# Mutating a nanobody against a cyclophilin-like protein

The target was a cyclophilin-like domain-containing protein from Pseudomonadota: MKIRIDVSGGPVTATLDNNDSSIDFVKQLPMKLTLDDYASTEKISVLPEQLSTQGAPAGFTPSAGDIAFYAPWGNLAIFHKGFKYSSDLIKLGRIDSGLGILARPGSLEVTITLVDE

The starting binder was a nanobody of 125 residues: EVQLLESGGGLVQPGGSLRLSCAASGRTLSTYPIGWFRQAPGKGREFVATIISFRGITYYGDSVKGRFTISRDNSKNTAYLQMNSLRAEDTAVYYCAAGYLRADTVGDLDEYDYWGQGTQVTVSS

Here is the predicted structure of the unmutated complex.
């Protein structure tokens, strides 16, 4: 599943994995979000609806470019730097191009859409 | 840079109430979790409560659940700890703290980057 993230200086493109959490995320698209800085390693936004955690691993260690969902707080997380192993962090996919645009300091207004074909 | 300033401590009788405030200054703290720890004489710092500022989710230490309530006002960059049904064992210096956490690290002192100077709470008959 491919998505586009429209933002000033973009677009940014990404590929989502085929898991229950990613499928639930895609069902909420199109989506307008404000992405805020968290821990200088990620951009975050609380999602309108919780994603399924069925079948998800216990957690993972994110790397730059990872797109994830942090289940305990219900937020999307887009990593532009690595972070330590995090329990209950669910990988949704990865950024394909434009990660540097999302790494800019400060809040970003984005529109996320599913790409046909 | 973040600076934290506690206020609202004092002397109170058992069963009484106090409301502590933690005013944050410097950067906007809309995404920083803000928490409270306390230290009784001769003891280490004990986790009291944390609020995940951008989500509003709250966590409490077992000894204060049902008696204390943490809340926040993002327009004032201020977190509050409402302490009800106070007991002698609640006597401590209360510290406000902020840091980037995960749900399972909210009680870990080392995960908090910024600390206030503390405010004394004394519960005495």
């Amino acid at each position: 599943m491919k998505i586009r993230i429209d933002v000033s200086g973009g677009p940014v493109t990404a590929t989502l994995d085929n898991n229950d959490s990613s499928i639930d995320f895609v069902k909420q698209l199109p989506m307008k979000l404000t992405l805020d800085d968290y821990a200088s390693t990620e951009k975050i936004s609380v999602l309108p609806e919780q994603l399924s955690t069925q079948g998800a691993p216990a957690g993972f260690t994110p790397s730059a470019g990872d797109i994830a969902f942090y289940a305990p707080w219900g937020n999307l997380a887009i990593f532009h730097k690595g972070f330590k192993y995090s329990s209950d962090l669910i990988k949704l996919g990865r950024i394909d191009s434009g990660l540097g645009i999302l790494a800019r300091p400060g809040s970003l207004e984005v529109t996320i859409t599913l790409v046909d074909e | 840079e973040v600076q934290l300033l506690e206020s609202g401590g004092g002397l109170v009788q058992p069963g009484g109430s106090l409301r502590l405030s933690c005013a944050a200054s410097g950067r906007t703290l809309s995404t920083y979790p803000i928490g409270w720890f306390r230290q009784a004489p001769g003891k280490g710092r004990e986790f009291v409560a944390t609020i995940i500022s951008f989500r509003g989710i709250t966590y409490y230490g077992d000894s204060v659940k049902g008696r204390f309530t943490i809340s926040r006002d993002n327009s004032k960059n201020t977190a509050y700890l409402q302490m009800n049904s106070l007991r002698a064992e609640d006597t401590a210096v209360y510290y406000c703290a902020a840091g980037y956490l995960r749900a399972d690290t909210v009680g870990d002192l080392d995960e908090y980057d910024y600390w206030g100077q503390g405010t004394q709470v004394t519960v005495s008959s």

The site combined target strand residues, including Tyr38, Glu42, Ile44, Val46 and Tyr70, with helical Pro72 and Trp73 and loops carrying Ala39, Phe83 and Lys84. The binder's second recognition loop, CDR2, gathered around Trp73, while CDR1 lay by Asp37 and Tyr38. In CDR3, Arg102 and Glu111 formed salt bridges with target Glu42 and Lys84, respectively.

All structures and outcomes here were computed, not measured in an assay. Each variant was compared with the baseline, the best design up to that point. Numbering is sequential along each chain and follows no antibody scheme, and every mutation belongs to the binder.

## Leu101 to Asp and Ala103 to Glu

With these CDR3 mutations, the binder was predicted to grip the target far worse. The original residues had made backbone hydrogen bonds to target Tyr38 and Tyr70, and Ala103 had rested against Pro72 and Trp73. The variant could not be placed reliably, perhaps because burying carboxylates among these rings costs too much hydration.

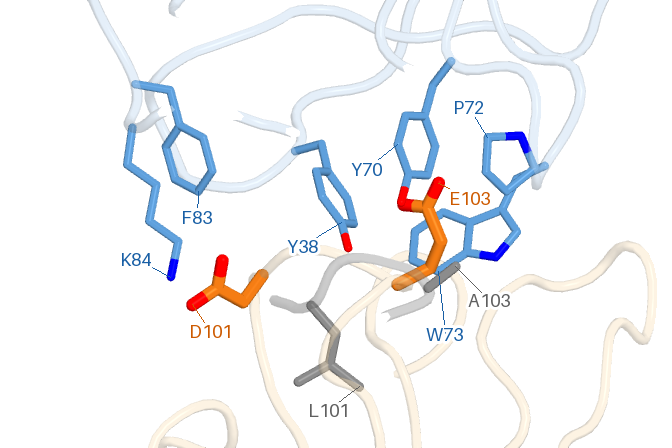
Leu101 to Asp and Ala103 to Glu overlaid on the earlier pose, old side chains gray and new orange, with target residues including Tyr38, Tyr70 and Trp73 in blue. Dashes in these pictures mark polar contacts in a single prediction; a bond that most other predictions lack is treated as absent in the text.

## Arg55 to Leu, Ile57 to Leu and Tyr100 to Phe

With these three mutations, the modelled association seemed to deteriorate. Leu55 still touched target Val46 and Trp73 but lacked arginine's hydrogen bond to the Trp73 backbone. Leu57 only grazed Trp73, where isoleucine had packed, and binder Phe54 lost target Asn75. Phe100 kept its contacts with target Tyr38 and Ala39, so the visible losses lay in CDR2, although no single cause was isolated.

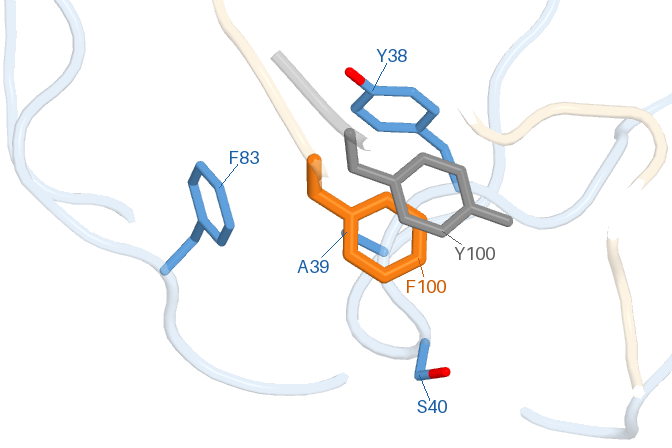
Tyr100 to Phe beside target Tyr38, Ala39 and Phe83.

## Tyr59 to His, Ala103 to His and Asp104 to Tyr

Judged against the baseline, this variant's predicted hold was far looser, and no dependable pose emerged. Tyr59 had hydrogen-bonded to target Trp73, Ala103 had fitted against Pro72 and Trp73, and Asp104 had skimmed Tyr70 and Ser87. Two new rings in CDR3 may have crowded that surface.

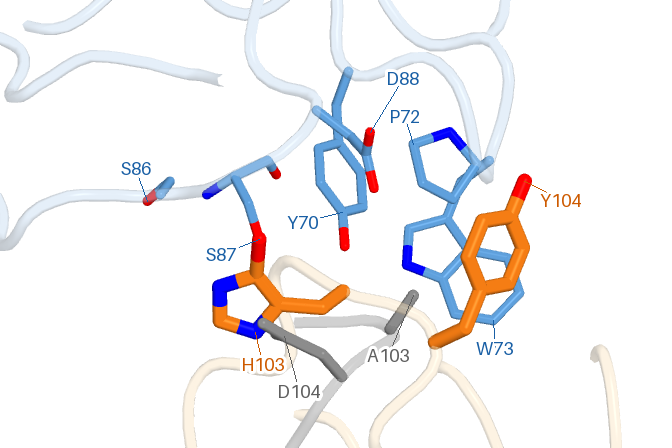
Ala103 to His and Asp104 to Tyr near target Tyr70, Trp73 and Ser87.

## Pro33 to Val and Ala103 to Val

The computed binding outlook for this pair was negative. Val103 preserved alanine's contacts, whereas position 33 in CDR1 exchanged target Tyr38 for Trp73. Proline restrains a backbone, so its removal may have loosened the loop, though valine's bulk at 103 could also have contributed.

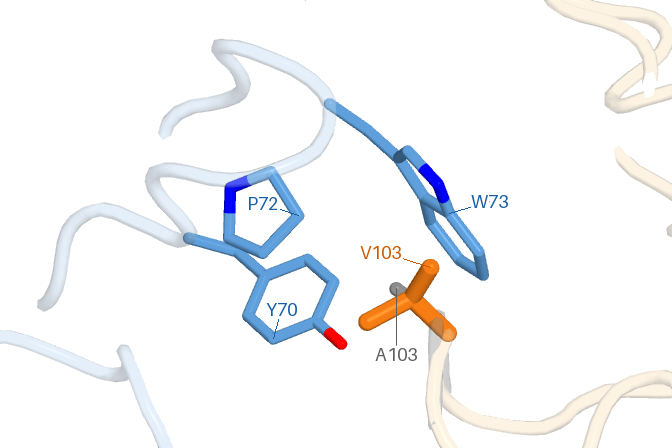
Ala103 to Val against target Tyr70, Pro72 and Trp73.

## Phe54 to Leu and Arg55 to Pro

Should the binder carry these CDR2 mutations, its affinity was expected to rise. Leu54 gave up target Tyr38 but retained Ile44, Val46, Trp73 and Asn75, a largely nonpolar patch suited to an aliphatic side chain. Pro55 lost arginine's contacts with Val46 and Trp73, but may have steadied the loop in a useful shape. Elsewhere, binder Thr31 gained packing against target Asp37, and binder Ala103 against target Tyr70. This variant replaced the starting design as the baseline.

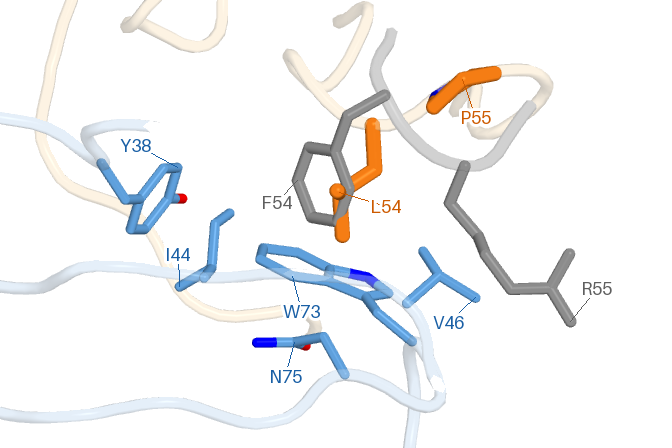
Phe54 to Leu and Arg55 to Pro near target Ile44, Val46 and Trp73.

## Tyr59 to Leu, Leu101 to Phe and Asp104 to Ser

With these mutations, the binder's predicted grip was much worse. Phe101 added packing against target Trp73, and Ser104 gained a hydrogen bond to Ser87. Leu59, however, could not reproduce tyrosine's hydrogen bond to Trp73, and binder Thr31 and Tyr32 lost contacts with target Asp37 and Ala39. The additions apparently did not repay these losses.

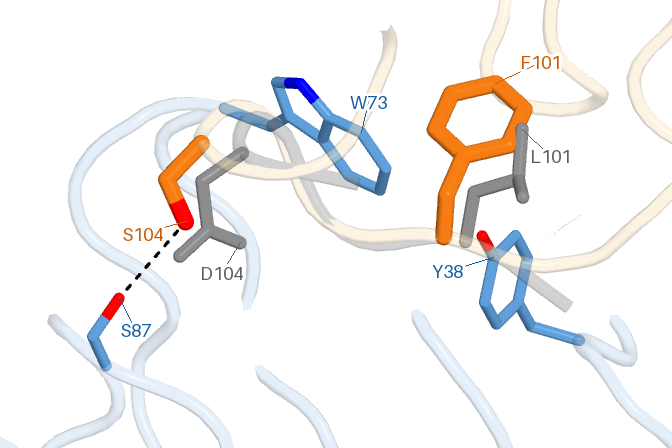
Leu101 to Phe and Asp104 to Ser with target Tyr38, Trp73 and Ser87.

## Leu29 to Ile, Thr31 to Asp and Asp110 to Glu

With this combination, the modelled association seemed to improve. Positions 29 and 110 made no lasting target contact before or after. Asp31 kept threonine's packing against target Asp37 and its backbone hydrogen bond to Ala39, but brought a negative charge near Asp37, which would ordinarily be repulsive. The contacts did not explain the gain. All three mutations joined Leu54 and Pro55 in the baseline.

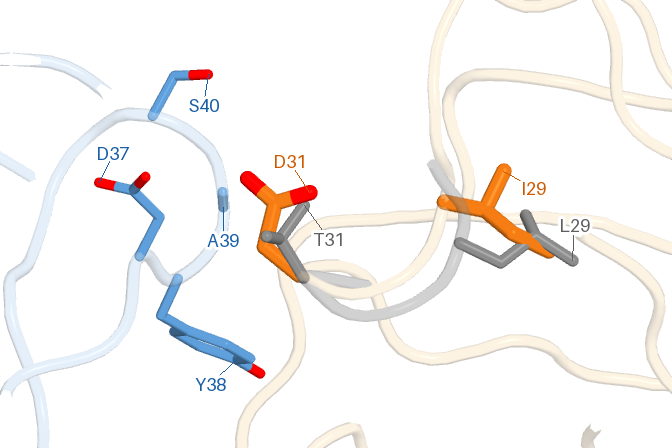
Thr31 to Asp and Leu29 to Ile, shown with target Asp37, Tyr38 and Ala39.

## Asp31 to Tyr and Tyr32 to His

Against the new baseline, this variant's computed hold was far looser. Tyr31 still touched target Asp37 but lost the backbone bond to Ala39, and His32 lost tyrosine's packing against that same alanine. Binder Tyr100, which in the baseline touched target Thr41 and hydrogen-bonded to Glu42, lost both partners. This suggested that CDR1 helped to position CDR3.

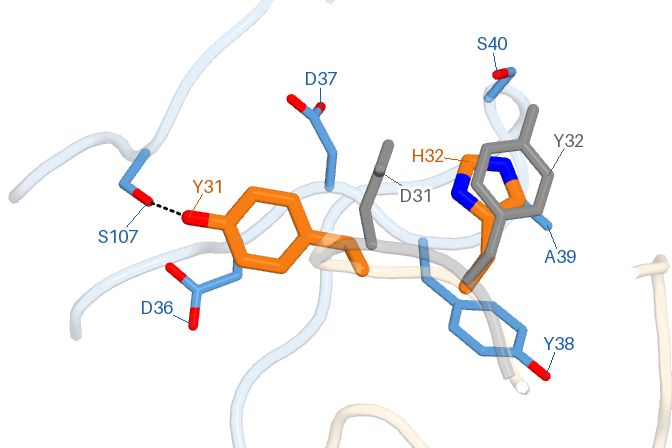
Asp31 to Tyr and Tyr32 to His near target Asp37, Tyr38 and Ala39.

## Tyr32 to Gly and Tyr100 to Trp

The predicted binding outlook for this pair was strongly negative. Gly32 had no side chain to lay against target Ala39, and neighbouring Asp31 lost its contacts. Trp100 retained target Tyr38 and Ala39 and gained a backbone hydrogen bond to Lys84, but surrendered Thr41, Glu42 and Phe83. The larger ring thus reached less of the site.

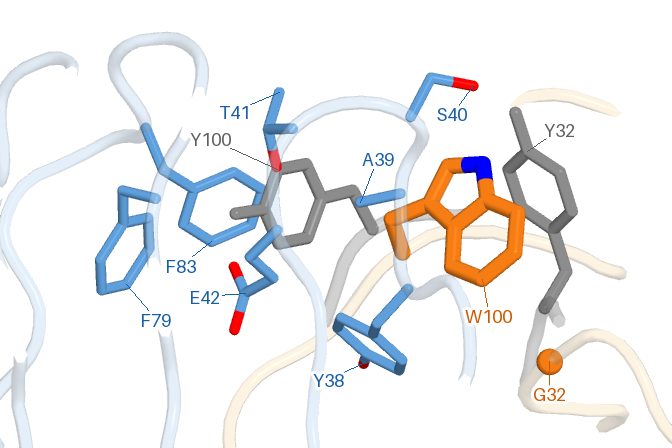
Tyr100 to Trp and Tyr32 to Gly with target Ala39, Glu42 and Phe83.

## Tyr32 to Glu and Ile57 to Trp

Should the binder carry both mutations, its affinity was expected to fall sharply. Trp57 kept target Trp73 and added Pro72, and binder Leu101 also reached Trp73. Yet Glu32 left target Ala39, binder Asp31 lost its backbone bond there, and Tyr100 lost target Thr41. Extra packing at the helix seemed unable to offset a disturbed CDR1.

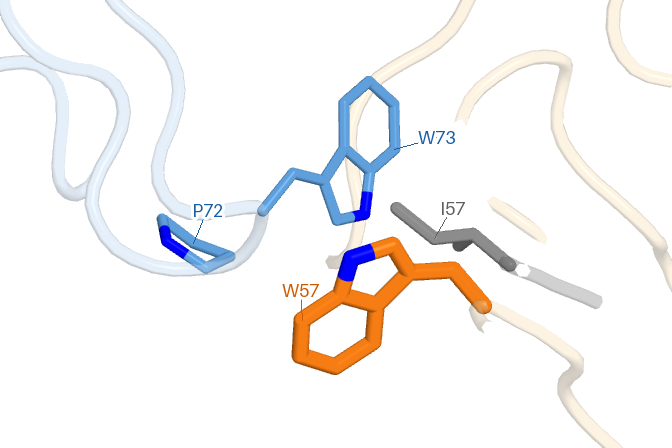
Ile57 to Trp beside target Pro72 and Trp73.

## Ser53 to Phe and Leu54 to Met

With these CDR2 mutations, the binder was predicted to grip worse. Phe53 packed against target Tyr38 and Ile44, which serine had only brushed, and Met54 kept all of leucine's partners. The contacts offered no explanation, although crowding by the ring or the cost of ordering a flexible methionine was possible.

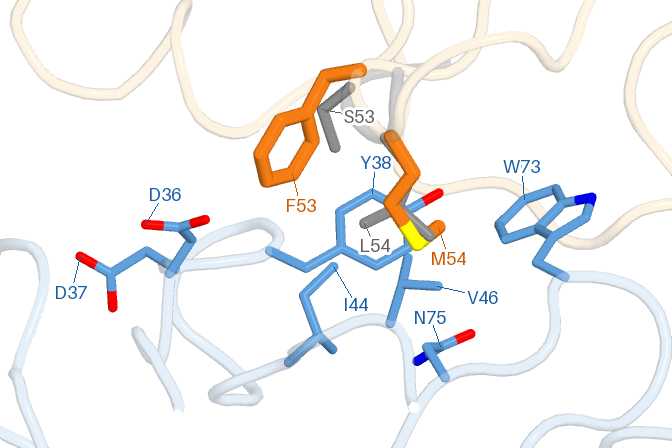
Ser53 to Phe and Leu54 to Met near target Tyr38, Ile44, Val46 and Trp73.

## Tyr32 to Trp, Tyr100 to Phe and Glu111 to Leu

With these three mutations, the computed association seemed to deteriorate greatly. Trp32 failed to keep target Ala39, so an aromatic ring alone appeared insufficient there. Phe100, lacking a hydroxyl, lost the hydrogen bond to target Glu42 and retained only Tyr38 and Ala39. Uncharged Leu111 could not form the salt bridge to target Lys84. Any of these losses could have mattered.

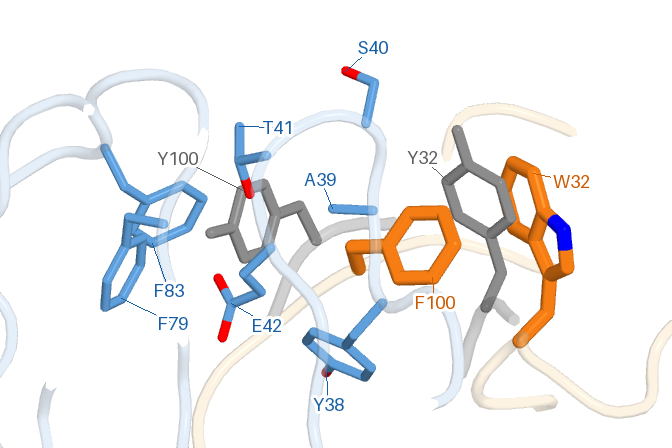
Tyr100 to Phe and Tyr32 to Trp with target Tyr38, Ala39 and Glu42.

## Tyr59 to Lys and Tyr100 to Phe

Judged against the baseline, this variant's modelled hold was much looser. Lys59 lost the hydrogen bond to target Trp73. Phe100 kept target Ala39 and Phe83 and gained a backbone bond to Lys84, but lost Tyr38, Thr41 and Glu42. CDR1 packing also diminished. Removing two hydrogen-bonding tyrosines together was a plausible cause.

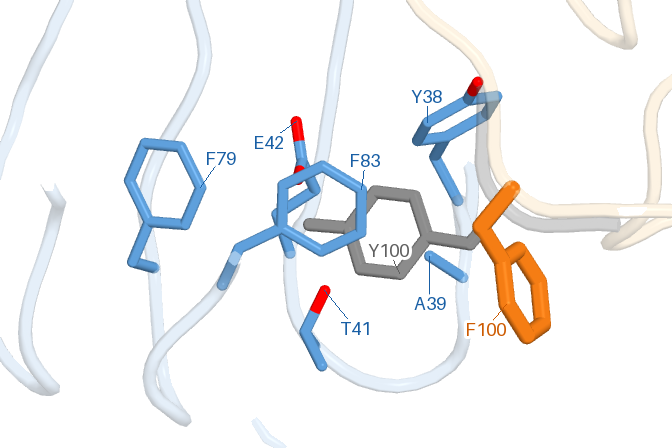
Tyr100 to Phe near target Ala39, Glu42 and Phe83.

## Tyr32 to Asn, Leu101 to Ala and Asp104 to Phe

The computed binding outlook for this set was very poor. Tyr32 had touched target Ala39, the Leu101 backbone had bonded to Tyr38, and Asp104 had lain lightly against Tyr70 and Ser87. The variant gave no trustworthy pose, so the decline could not be traced to particular contacts.

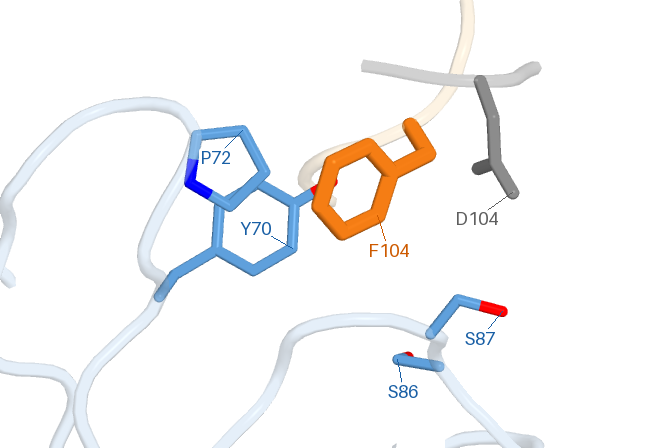
Asp104 to Phe overlaid on the earlier pose, near target Tyr70, Pro72 and Ser87.

## Tyr32 to Gln and Ser53 to Asn

Should the binder carry these two amides, its affinity was expected to drop steeply. Asn53 packed against target Tyr38 more fully than serine had, but Gln32 lost Ala39. Binder Tyr100 again lost target Thr41 and its hydrogen bond to Glu42, consistent with Tyr32 supporting the neighbouring loop.

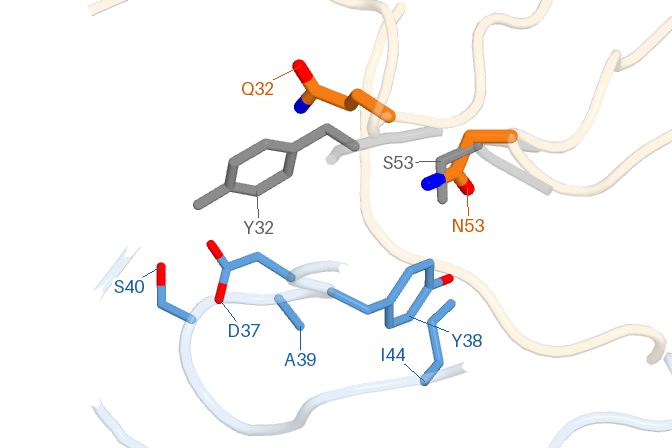
Ser53 to Asn and Tyr32 to Gln with target Tyr38, Ala39 and Ile44.

## Ile29 to Leu, Leu54 to Phe and Tyr100 to Asp

With these mutations, two of them reversions, the predicted grip was worse. Leu29 stayed out of the interface, and Phe54 regained target Tyr38. Asp100 kept target Ala39 and Phe83 and hydrogen-bonded to Thr41, but set a like charge beside Glu42, tyrosine's former partner. Repulsion may have contributed, with the new contacts perhaps limiting the damage.

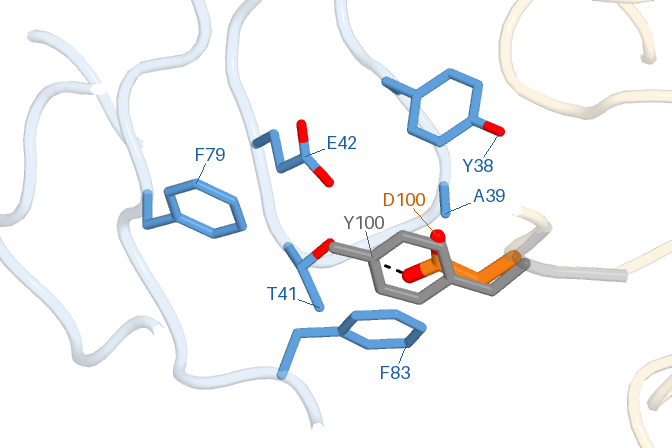
Tyr100 to Asp beside target Thr41, Glu42 and Phe83.

## Tyr32 to His, Pro33 to Arg and Tyr100 to Val

With this trio, the modelled association seemed to deteriorate severely, and the binder's placement became uncertain. The original residues had together covered target Tyr38 and Ala39, with Tyr100 extending to Glu42 and Phe83. Valine probably could not span that surface, and a long, charged arginine may have fitted poorly in proline's place.

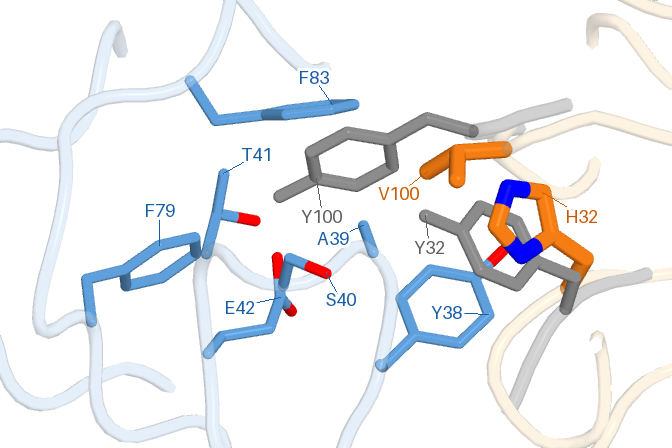
Tyr100 to Val and Tyr32 to His with target Tyr38, Ala39 and Glu42.

## The resulting design and what the target favors

The best design carried Leu29 to Ile, Thr31 to Asp, Phe54 to Leu, Arg55 to Pro and Asp110 to Glu. It was predicted to bind far better than the starting nanobody, and its interface was modelled with confidence.

Its sequence was: EVQLLESGGGLVQPGGSLRLSCAASGRTISDYPIGWFRQAPGKGREFVATIISLPGITYYGDSVKGRFTISRDNSKNTAYLQMNSLRAEDTAVYYCAAGYLRADTVGDLEEYDYWGQGTQVTVSS

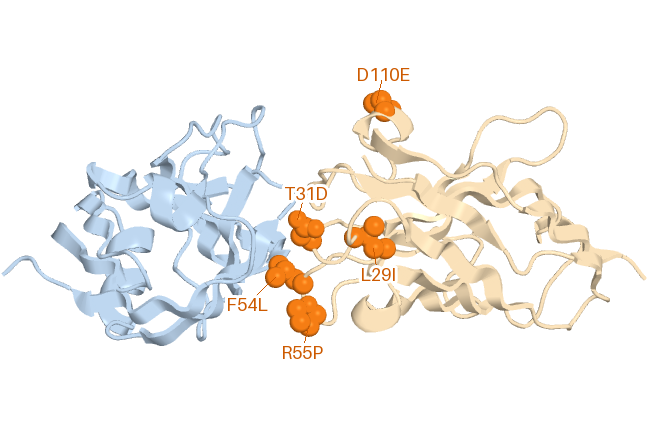
The whole final complex, target pale blue and binder pale orange, with side chains that differ from the start as orange spheres.

Because mutations always came in groups, preferences at single positions remained inferences. Around target Trp73, the predictions favored nonpolar binder residues of moderate size: Ile52, Ile57 and Leu54, the last also covering target Ile44 and Val46 and paired with Pro55. Binder Tyr59 supplied a hydrogen bond to Trp73, and a small Ala103 fitted against target Tyr70, Pro72 and Trp73.

Along target Asp37 to Glu42, they favored binder Tyr32 and Pro33 for packing, backbone hydrogen bonds from positions 31 and 101, and Tyr100 for both its ring and its hydroxyl. Every variant that replaced Tyr32 fared far worse. The best design also kept the salt bridges from Arg102, which was never varied, to target Glu42 and from Glu111 to target Lys84.

The predictions disfavored variants that replaced the binder's tyrosines at 32, 59 or 100, put bulk or charge at 103, or gained packing elsewhere at the expense of CDR1's contacts with target Ala39.